Designing a minibinder against a Thermoprotei methyltransferase

The target is a class I SAM-dependent methyltransferase from Thermoprotei, or possibly one domain of it: MMHYFKKTPGKRVLIPLVIHGVSLQFVSYTSLFSGSSVDEGTLLLLENIKMPEEGVVLDVGCGYGIIGITIARLNSKLRVYMTDINPLAVRVSKLNAKINNVGERVTVLEGDRYDPVKGILFNGIYSNPPLSAGMKVVEDIVLGAKEHLTKDGFAQFVIAKGGKYLAERAKKVYSYVEAMSKKGYILLYLKP

The starting binder has this sequence: MTEEEKMKVMHELALFFQIRANKNEDDEEEFDERLIKFSKEARELLDSGDKGSIKEFRERLLKE

Folding the sequences together gives this model.
Amino acid sequence: MMHYFKKTPGKRVLIPLVIHGVSLQFVSYTSLFSGSSVDEGTLLLLENIKMPEEGVVLDVGCGYGIIGITIARLNSKLRVYMTDINPLAVRVSKLNAKINNVGERVTVLEGDRYDPVKGILFNGIYSNPPLSAGMKVVEDIVLGAKEHLTKDGFAQFVIAKGGKYLAERAKKVYSYVEAMSKKGYILLYLKP
Amino acid sequence: MTEEEKMKVMHELALFFQIRANKNEDDEEEFDERLIKFSKEARELLDSGDKGSIKEFRERLLKE
């Protein structure tokens, strides 16, 4: 029923990924952020990914799900939450979790930033926040993660612009801040 | 197989699948079903490293 008067949100594309010894396949749409290929910042984050040994993690602004689903494939002891405000991203991420055989360990929720996971604490939080959302939104994602971390948890972010500014802001909020500059991005590793 | 070799094979297989899906005019559910099966097979073959089975899979996709 939903299709006979609706247009697709651009073309469907397949995006393969092989990383850290695992092979993955993603479907995306050209209308999604970085929906035709693996974003360079996302790849840098995944290449340098840190994961808790076990527990629950969050991928904020998951898009087609590449960060959260890859984490689920790399560590079978993790339960992964993924959030996105875009309902197409949510539907696509749910499908991609199934495609990569992690659907039973992945929960995808529609909502703004941390709203859908209010009251949940995570052992790890990850995001590649989009520049198009504006620095205020990016700052809210980075700083707001502290309230959603367990005592021994951490957050990792890849920041395309304003990362030095965000690192300095994070030092006033987090007990530990590590910032690594790579290919014009800042990779942040934050502990509460 | 190296990660680079696996990526090249994965890109090629994804391209062939996409071309076939475009020709088949599958509805959304049919596409998703085929994609799940394709992805499972491709992942298992690449994780195994069995070049013979990968070659057979590539040839099957090309003939469709």

All structures and outcomes here are computed predictions, not measurements.

The first round changes the binder's aspartate 47 to serine, which seems not to matter for predicted binding. Asp47, on helix 2, forms a hydrogen bond with the target's Ser23 and a salt bridge with its Arg73. The shorter, uncharged serine keeps neither, so these links appear dispensable. The starting design remains the template, the best design so far.

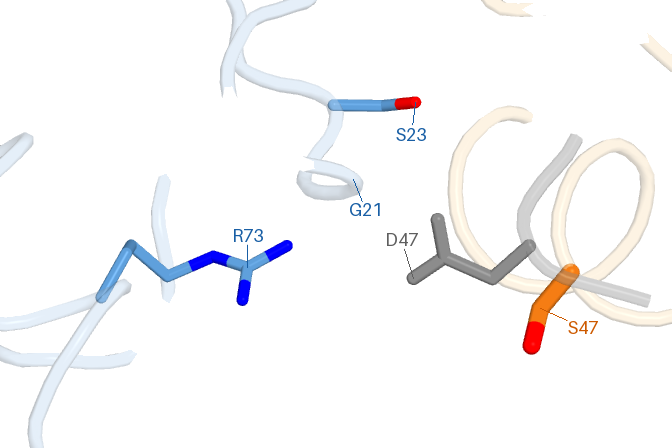
Aspartate 47 to serine near the target's Gly21, Ser23 and Arg73, with the old side chain gray, the new one orange and target residues blue. The close-ups each come from a single predicted structure, whose polar contacts are dashed; some don't hold up in repeat predictions, and the text doesn't count them.

Were the binder to change aspartate 26 to phenylalanine, the predicted result would be better binding. Neither side chain at this loop position touches the target steadily here. Elsewhere, the binder's Glu28 gains a hydrogen bond to the target's Tyr29, and the binder's Phe31 meets the target's Leu14. The benefit may be indirect, through how the loop positions helix 2. This design becomes the template.

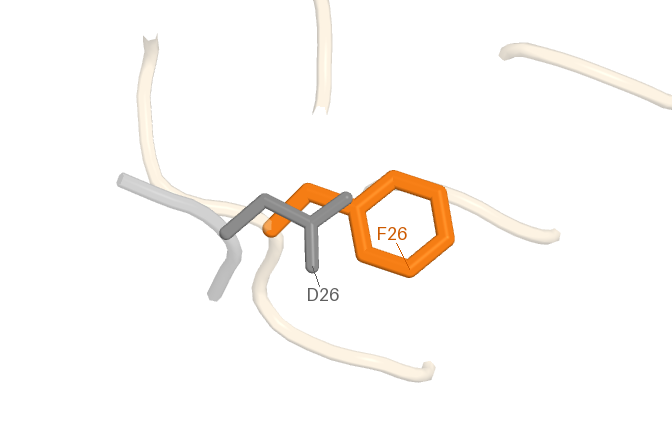
Aspartate 26 to phenylalanine, with no target residue close enough to draw.

Now, when it comes to changing aspartate 32 to glutamate, predicted binding stays about where it was. The longer acid on helix 2 still touches the target's Leu95, but swaps a salt bridge with the target's Arg12 for one with Arg91. Either arginine seems an acceptable partner, even though the contacts gained in the previous round disappear. The template is unchanged.

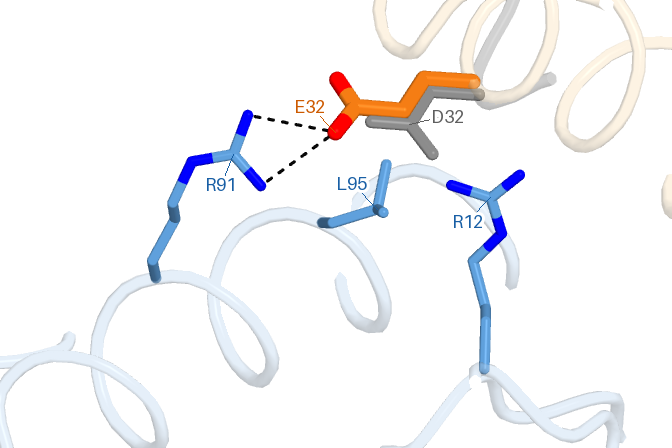
Aspartate 32 to glutamate, with the target's Arg12, Arg91 and Leu95.

Changing arginine 20 to alanine seems to hurt predicted binding. Neither residue at this helix 1 position has a steady contact with the target, so the contacts do not explain the loss. The template keeps Arg20.

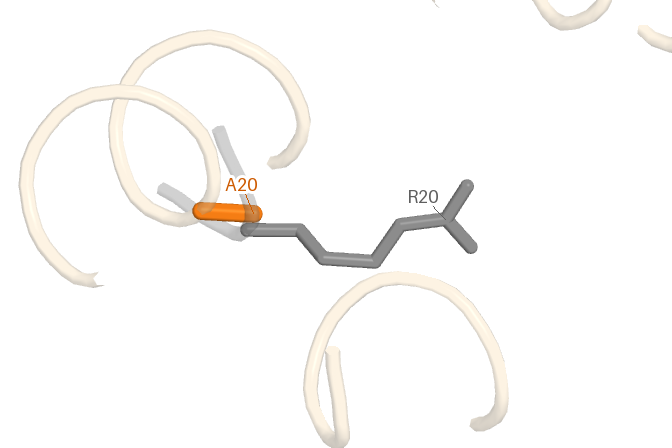
Arginine 20 to alanine, with no target residue near enough to show.

Were isoleucine 36 changed to phenylalanine, the result would be a large predicted loss of binding. The binder's Ile36, on helix 2, rests against the target's helical residues Leu95 and Ile99. The ring keeps Ile99 but trades Leu95 for Lys98. Both side chains are hydrophobic, so shape probably matters, with the compact, branched one fitting better. Ile36 stays.

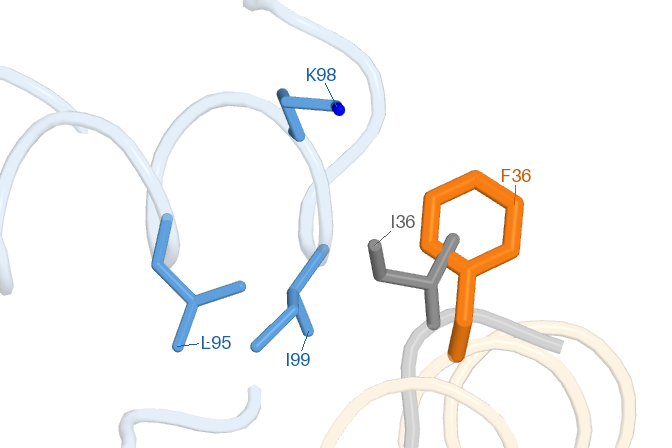
Isoleucine 36 to phenylalanine, beside the target's Leu95, Lys98 and Ile99.

When it comes to changing leucine 62 to arginine, predicted binding gets much better. This helix 3 position makes no steady target contact before or after. On helix 1, however, the binder's Met10 moves from the target's Pro16 to its Ser23 and Leu24, and the binder's Lys6 gains a hydrogen bond to the backbone of the target's Gly21. The binder's Glu28 and Phe31 each lose a contact. The edit may reseat helix 1 indirectly, though the contacts do not show how. The new template carries both Phe26 and Arg62.

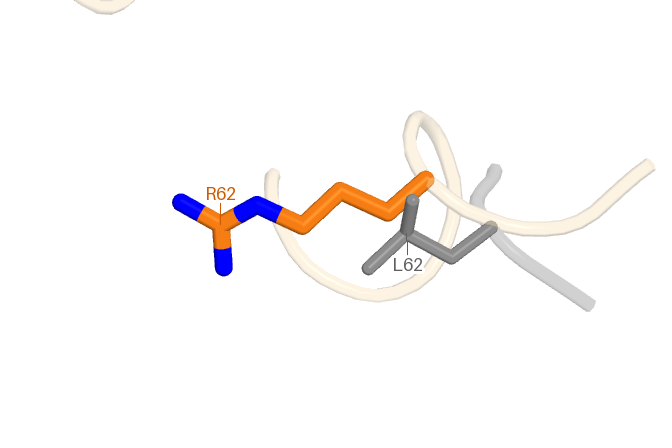
Leucine 62 to arginine, with no target residue within drawing range.

Changing serine 39 to phenylalanine seems to hurt predicted binding greatly. The binder's Ser39, on helix 2, only grazes the target's Gln25 and Ile99. The ring presses against both, the binder shifts, and its Glu3 loses its hold on the target's Val18, Ile19 and His20 backbone. There is probably too little room here for a ring. The template keeps serine.

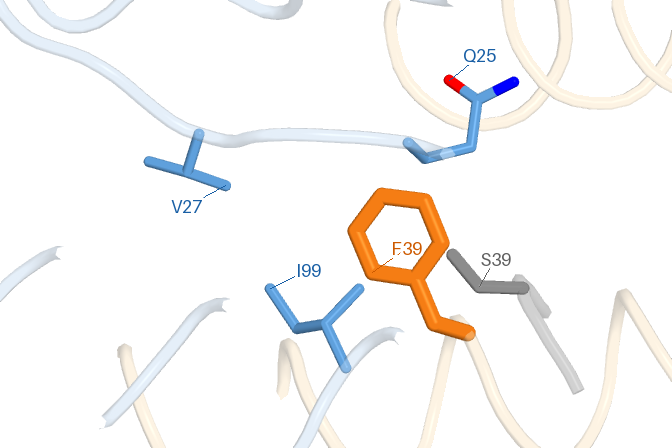
Serine 39 to phenylalanine, with the target's Gln25, Val27 and Ile99.

Were the binder to change methionine 10 to asparagine, predicted binding would fall sharply. Met10 lies across the target's strand residues Val18, Ser23, Leu24 and Gln25. Asparagine touches Pro16 and Val18, and forms hydrogen bonds with Gln25 and the backbones of Leu17 and Leu24. Burying a polar amide means stripping away its water, and these bonds apparently cannot replace the fit of a long, nonpolar chain. Met10 is retained.

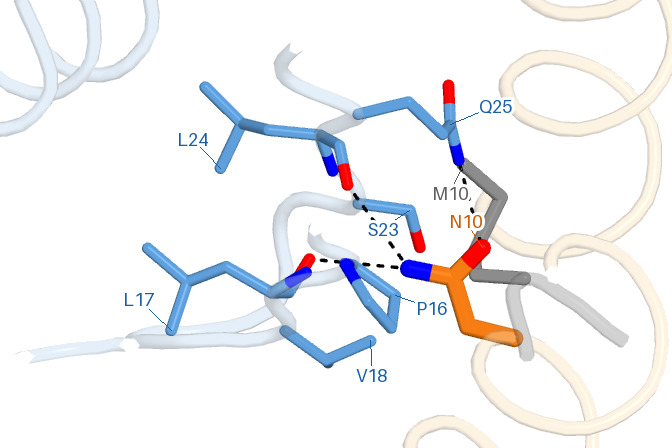
Methionine 10 to asparagine, among the target's Pro16, Leu17, Val18, Ser23, Leu24 and Gln25.

As for changing phenylalanine 17 to lysine, predicted binding gets much worse. The helix 1 ring sits against the target's Leu14, which lysine hardly reaches. The binder's Ala21, Phe26 and Phe31 also lose contact with the target's Arg12. A charged, flexible chain likely covers the leucine poorly and unsettles the neighboring cluster. The template keeps Phe17.

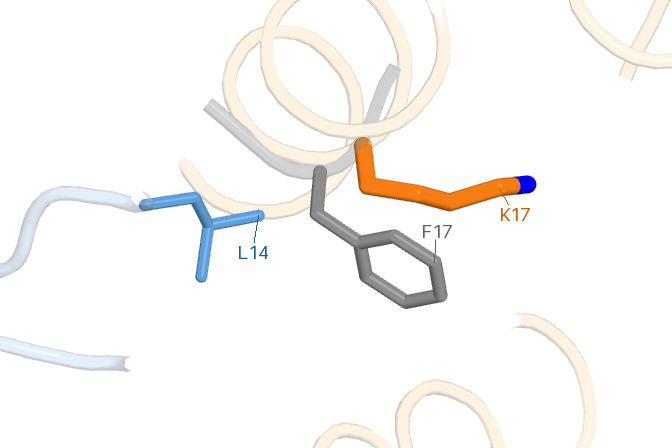
Phenylalanine 17 to lysine, next to the target's Leu14.

Changing alanine 14 to leucine seems to hurt predicted binding. The binder's Ala14, on helix 1, faces the target's Leu14 and Pro16. Leucine keeps both and adds Gln25, but the binder's Met10 leaves the target's Val18 and Ser23, and the binder's Lys6 loses its hydrogen bond. The extra bulk may displace the helix. The template is unchanged.

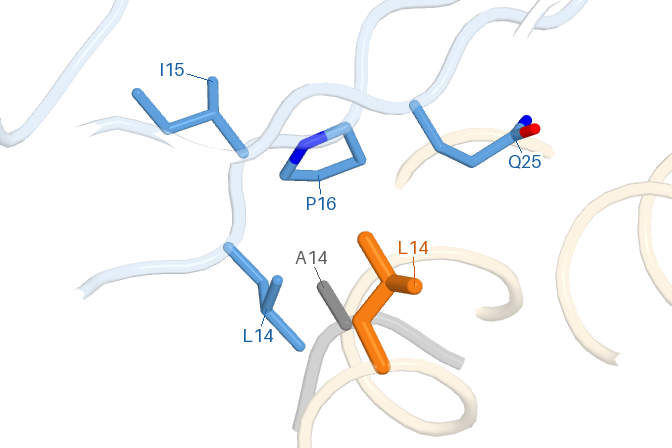
Alanine 14 to leucine, with the target's Leu14, Ile15, Pro16 and Gln25.

Were histidine 11 changed to tyrosine, the predicted result would be little change in binding. The binder's His11, on helix 1, just brushes the target's Pro16, while tyrosine lies against it more fully. Aromatic rings often pair well with proline, but this contact seems to add little. His11 stays.

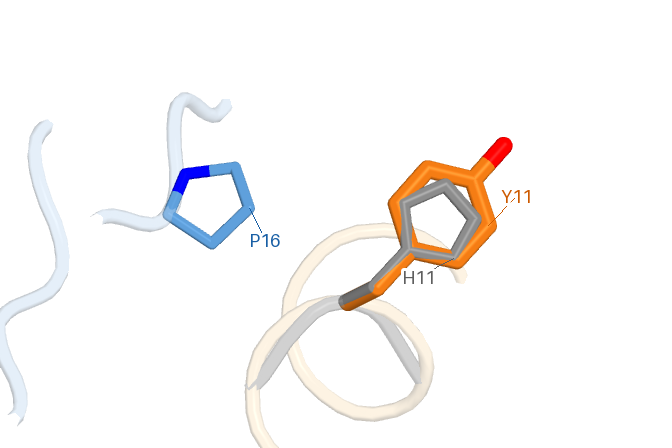
Histidine 11 to tyrosine, beside the target's Pro16.

Now, when it comes to changing phenylalanine 31 to alanine, predicted binding gets worse. This helix 2 ring rests against the target's Arg12, which alanine scarcely reaches. The binder's Ala21 and Phe26, both touching that arginine in the current template, lose it too. Aromatic faces suit arginine's flat, charged end, and Phe31 may hold this group together. It remains in the template.

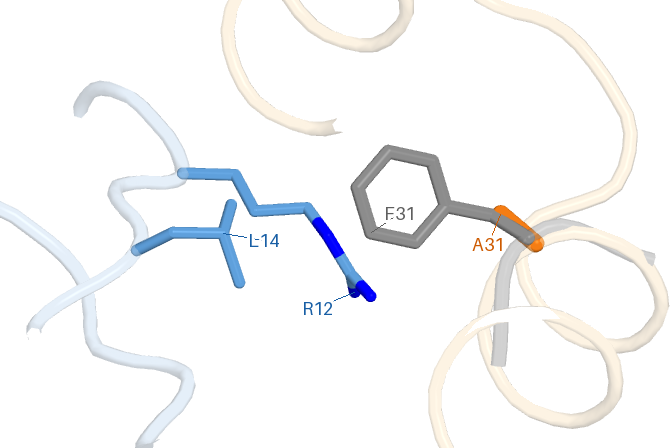
Phenylalanine 31 to alanine, with the target's Arg12 and Leu14.

Changing aspartate 32 to tryptophan seems to weaken predicted binding. Tryptophan touches the target's Val27, Leu95 and Ile99, but gives up the salt bridge with its Arg12. Since glutamate is tolerated here, the position seems to prefer an acid that can reach an arginine, although tryptophan's bulk may also count. Asp32 is kept.

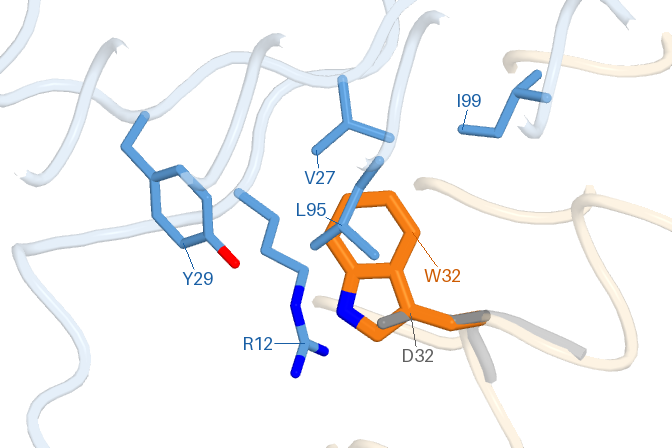
Aspartate 32 to tryptophan, among the target's Arg12, Val27, Tyr29, Leu95 and Ile99.

Were the binder to change alanine 14 to methionine, the result would be a large predicted loss of binding. Methionine keeps the target's Leu14 but exchanges its Pro16 for Gln25. As with leucine, the binder's Met10 leaves the target's Val18 and Ser23, so flexibility apparently does not make up for added size. The template keeps alanine.

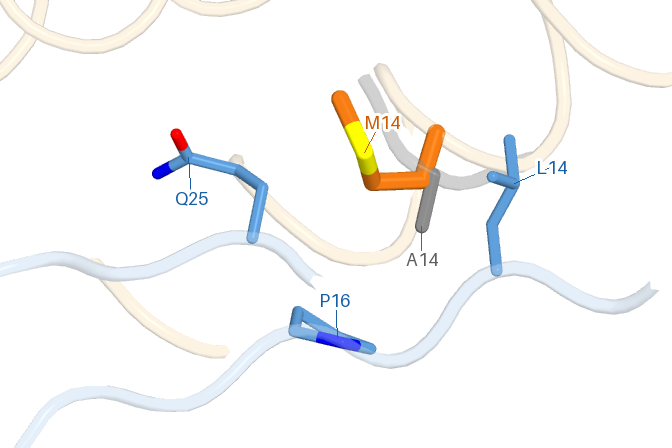
Alanine 14 to methionine, with the target's Leu14, Pro16 and Gln25.

When it comes to changing alanine 14 to valine, predicted binding gets much worse. Valine touches the same target residues, Leu14 and Pro16, yet the binder's Met10 loses the target's Val18 and Leu24 and a backbone hydrogen bond to Gln25. Valine also suits helices less well. All three larger residues disturb Met10, suggesting that alanine lets this helix sit close. The edit is dropped.

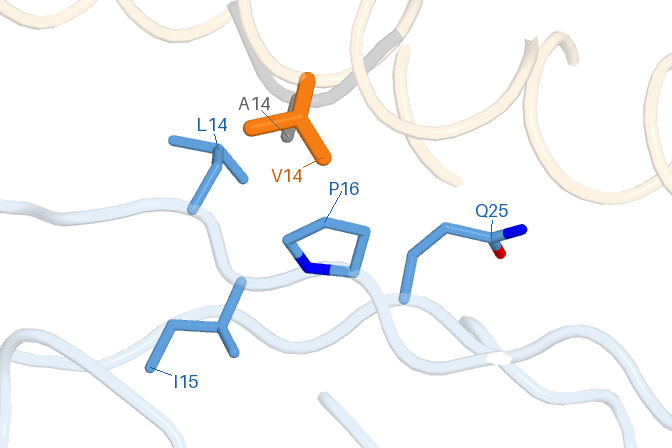
Alanine 14 to valine, near the target's Leu14, Ile15, Pro16 and Gln25.

The best design overall carries aspartate 26 to phenylalanine and leucine 62 to arginine. It is predicted to bind far better than the start, with a confidently modelled interface. Its sequence is: MTEEEKMKVMHELALFFQIRANKNEFDEEEFDERLIKFSKEARELLDSGDKGSIKEFRERLRKE

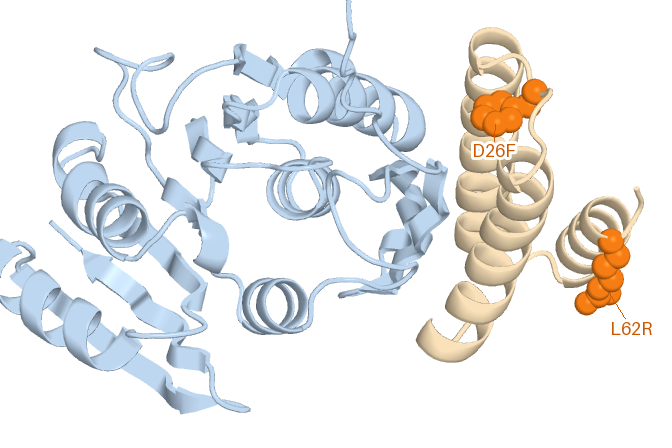
The final complex, with the target pale blue, the binder pale orange and the changed side chains as orange spheres.

The predictions favor a binder whose first helix lies close along the target's strands, with long, nonpolar Met10 across Val18 and Ser23 to Gln25, small Ala14 facing Leu14 and Pro16, and aromatic Phe17 over Leu14. The binder's Glu3, Lys6, Met7, Gln18 and Leu35 also contribute contacts, but are untested. Around the target's Arg12, the predictions favor rings at binder positions 26 and 31 and an acid at 32. Near the target's Ile99, they favor branched Ile36 and small Ser39. Away from the interface, arginine is preferred at binder positions 20 and 62, while positions 11 and 47 tolerate the substitutions tried.

The predictions argue against enlarging binder position 14, putting large rings at 32, 36 or 39, making 10 or 17 polar, and trimming the ring at 31. Here, an added contact often accompanies weaker predicted binding when the surrounding fit is disturbed.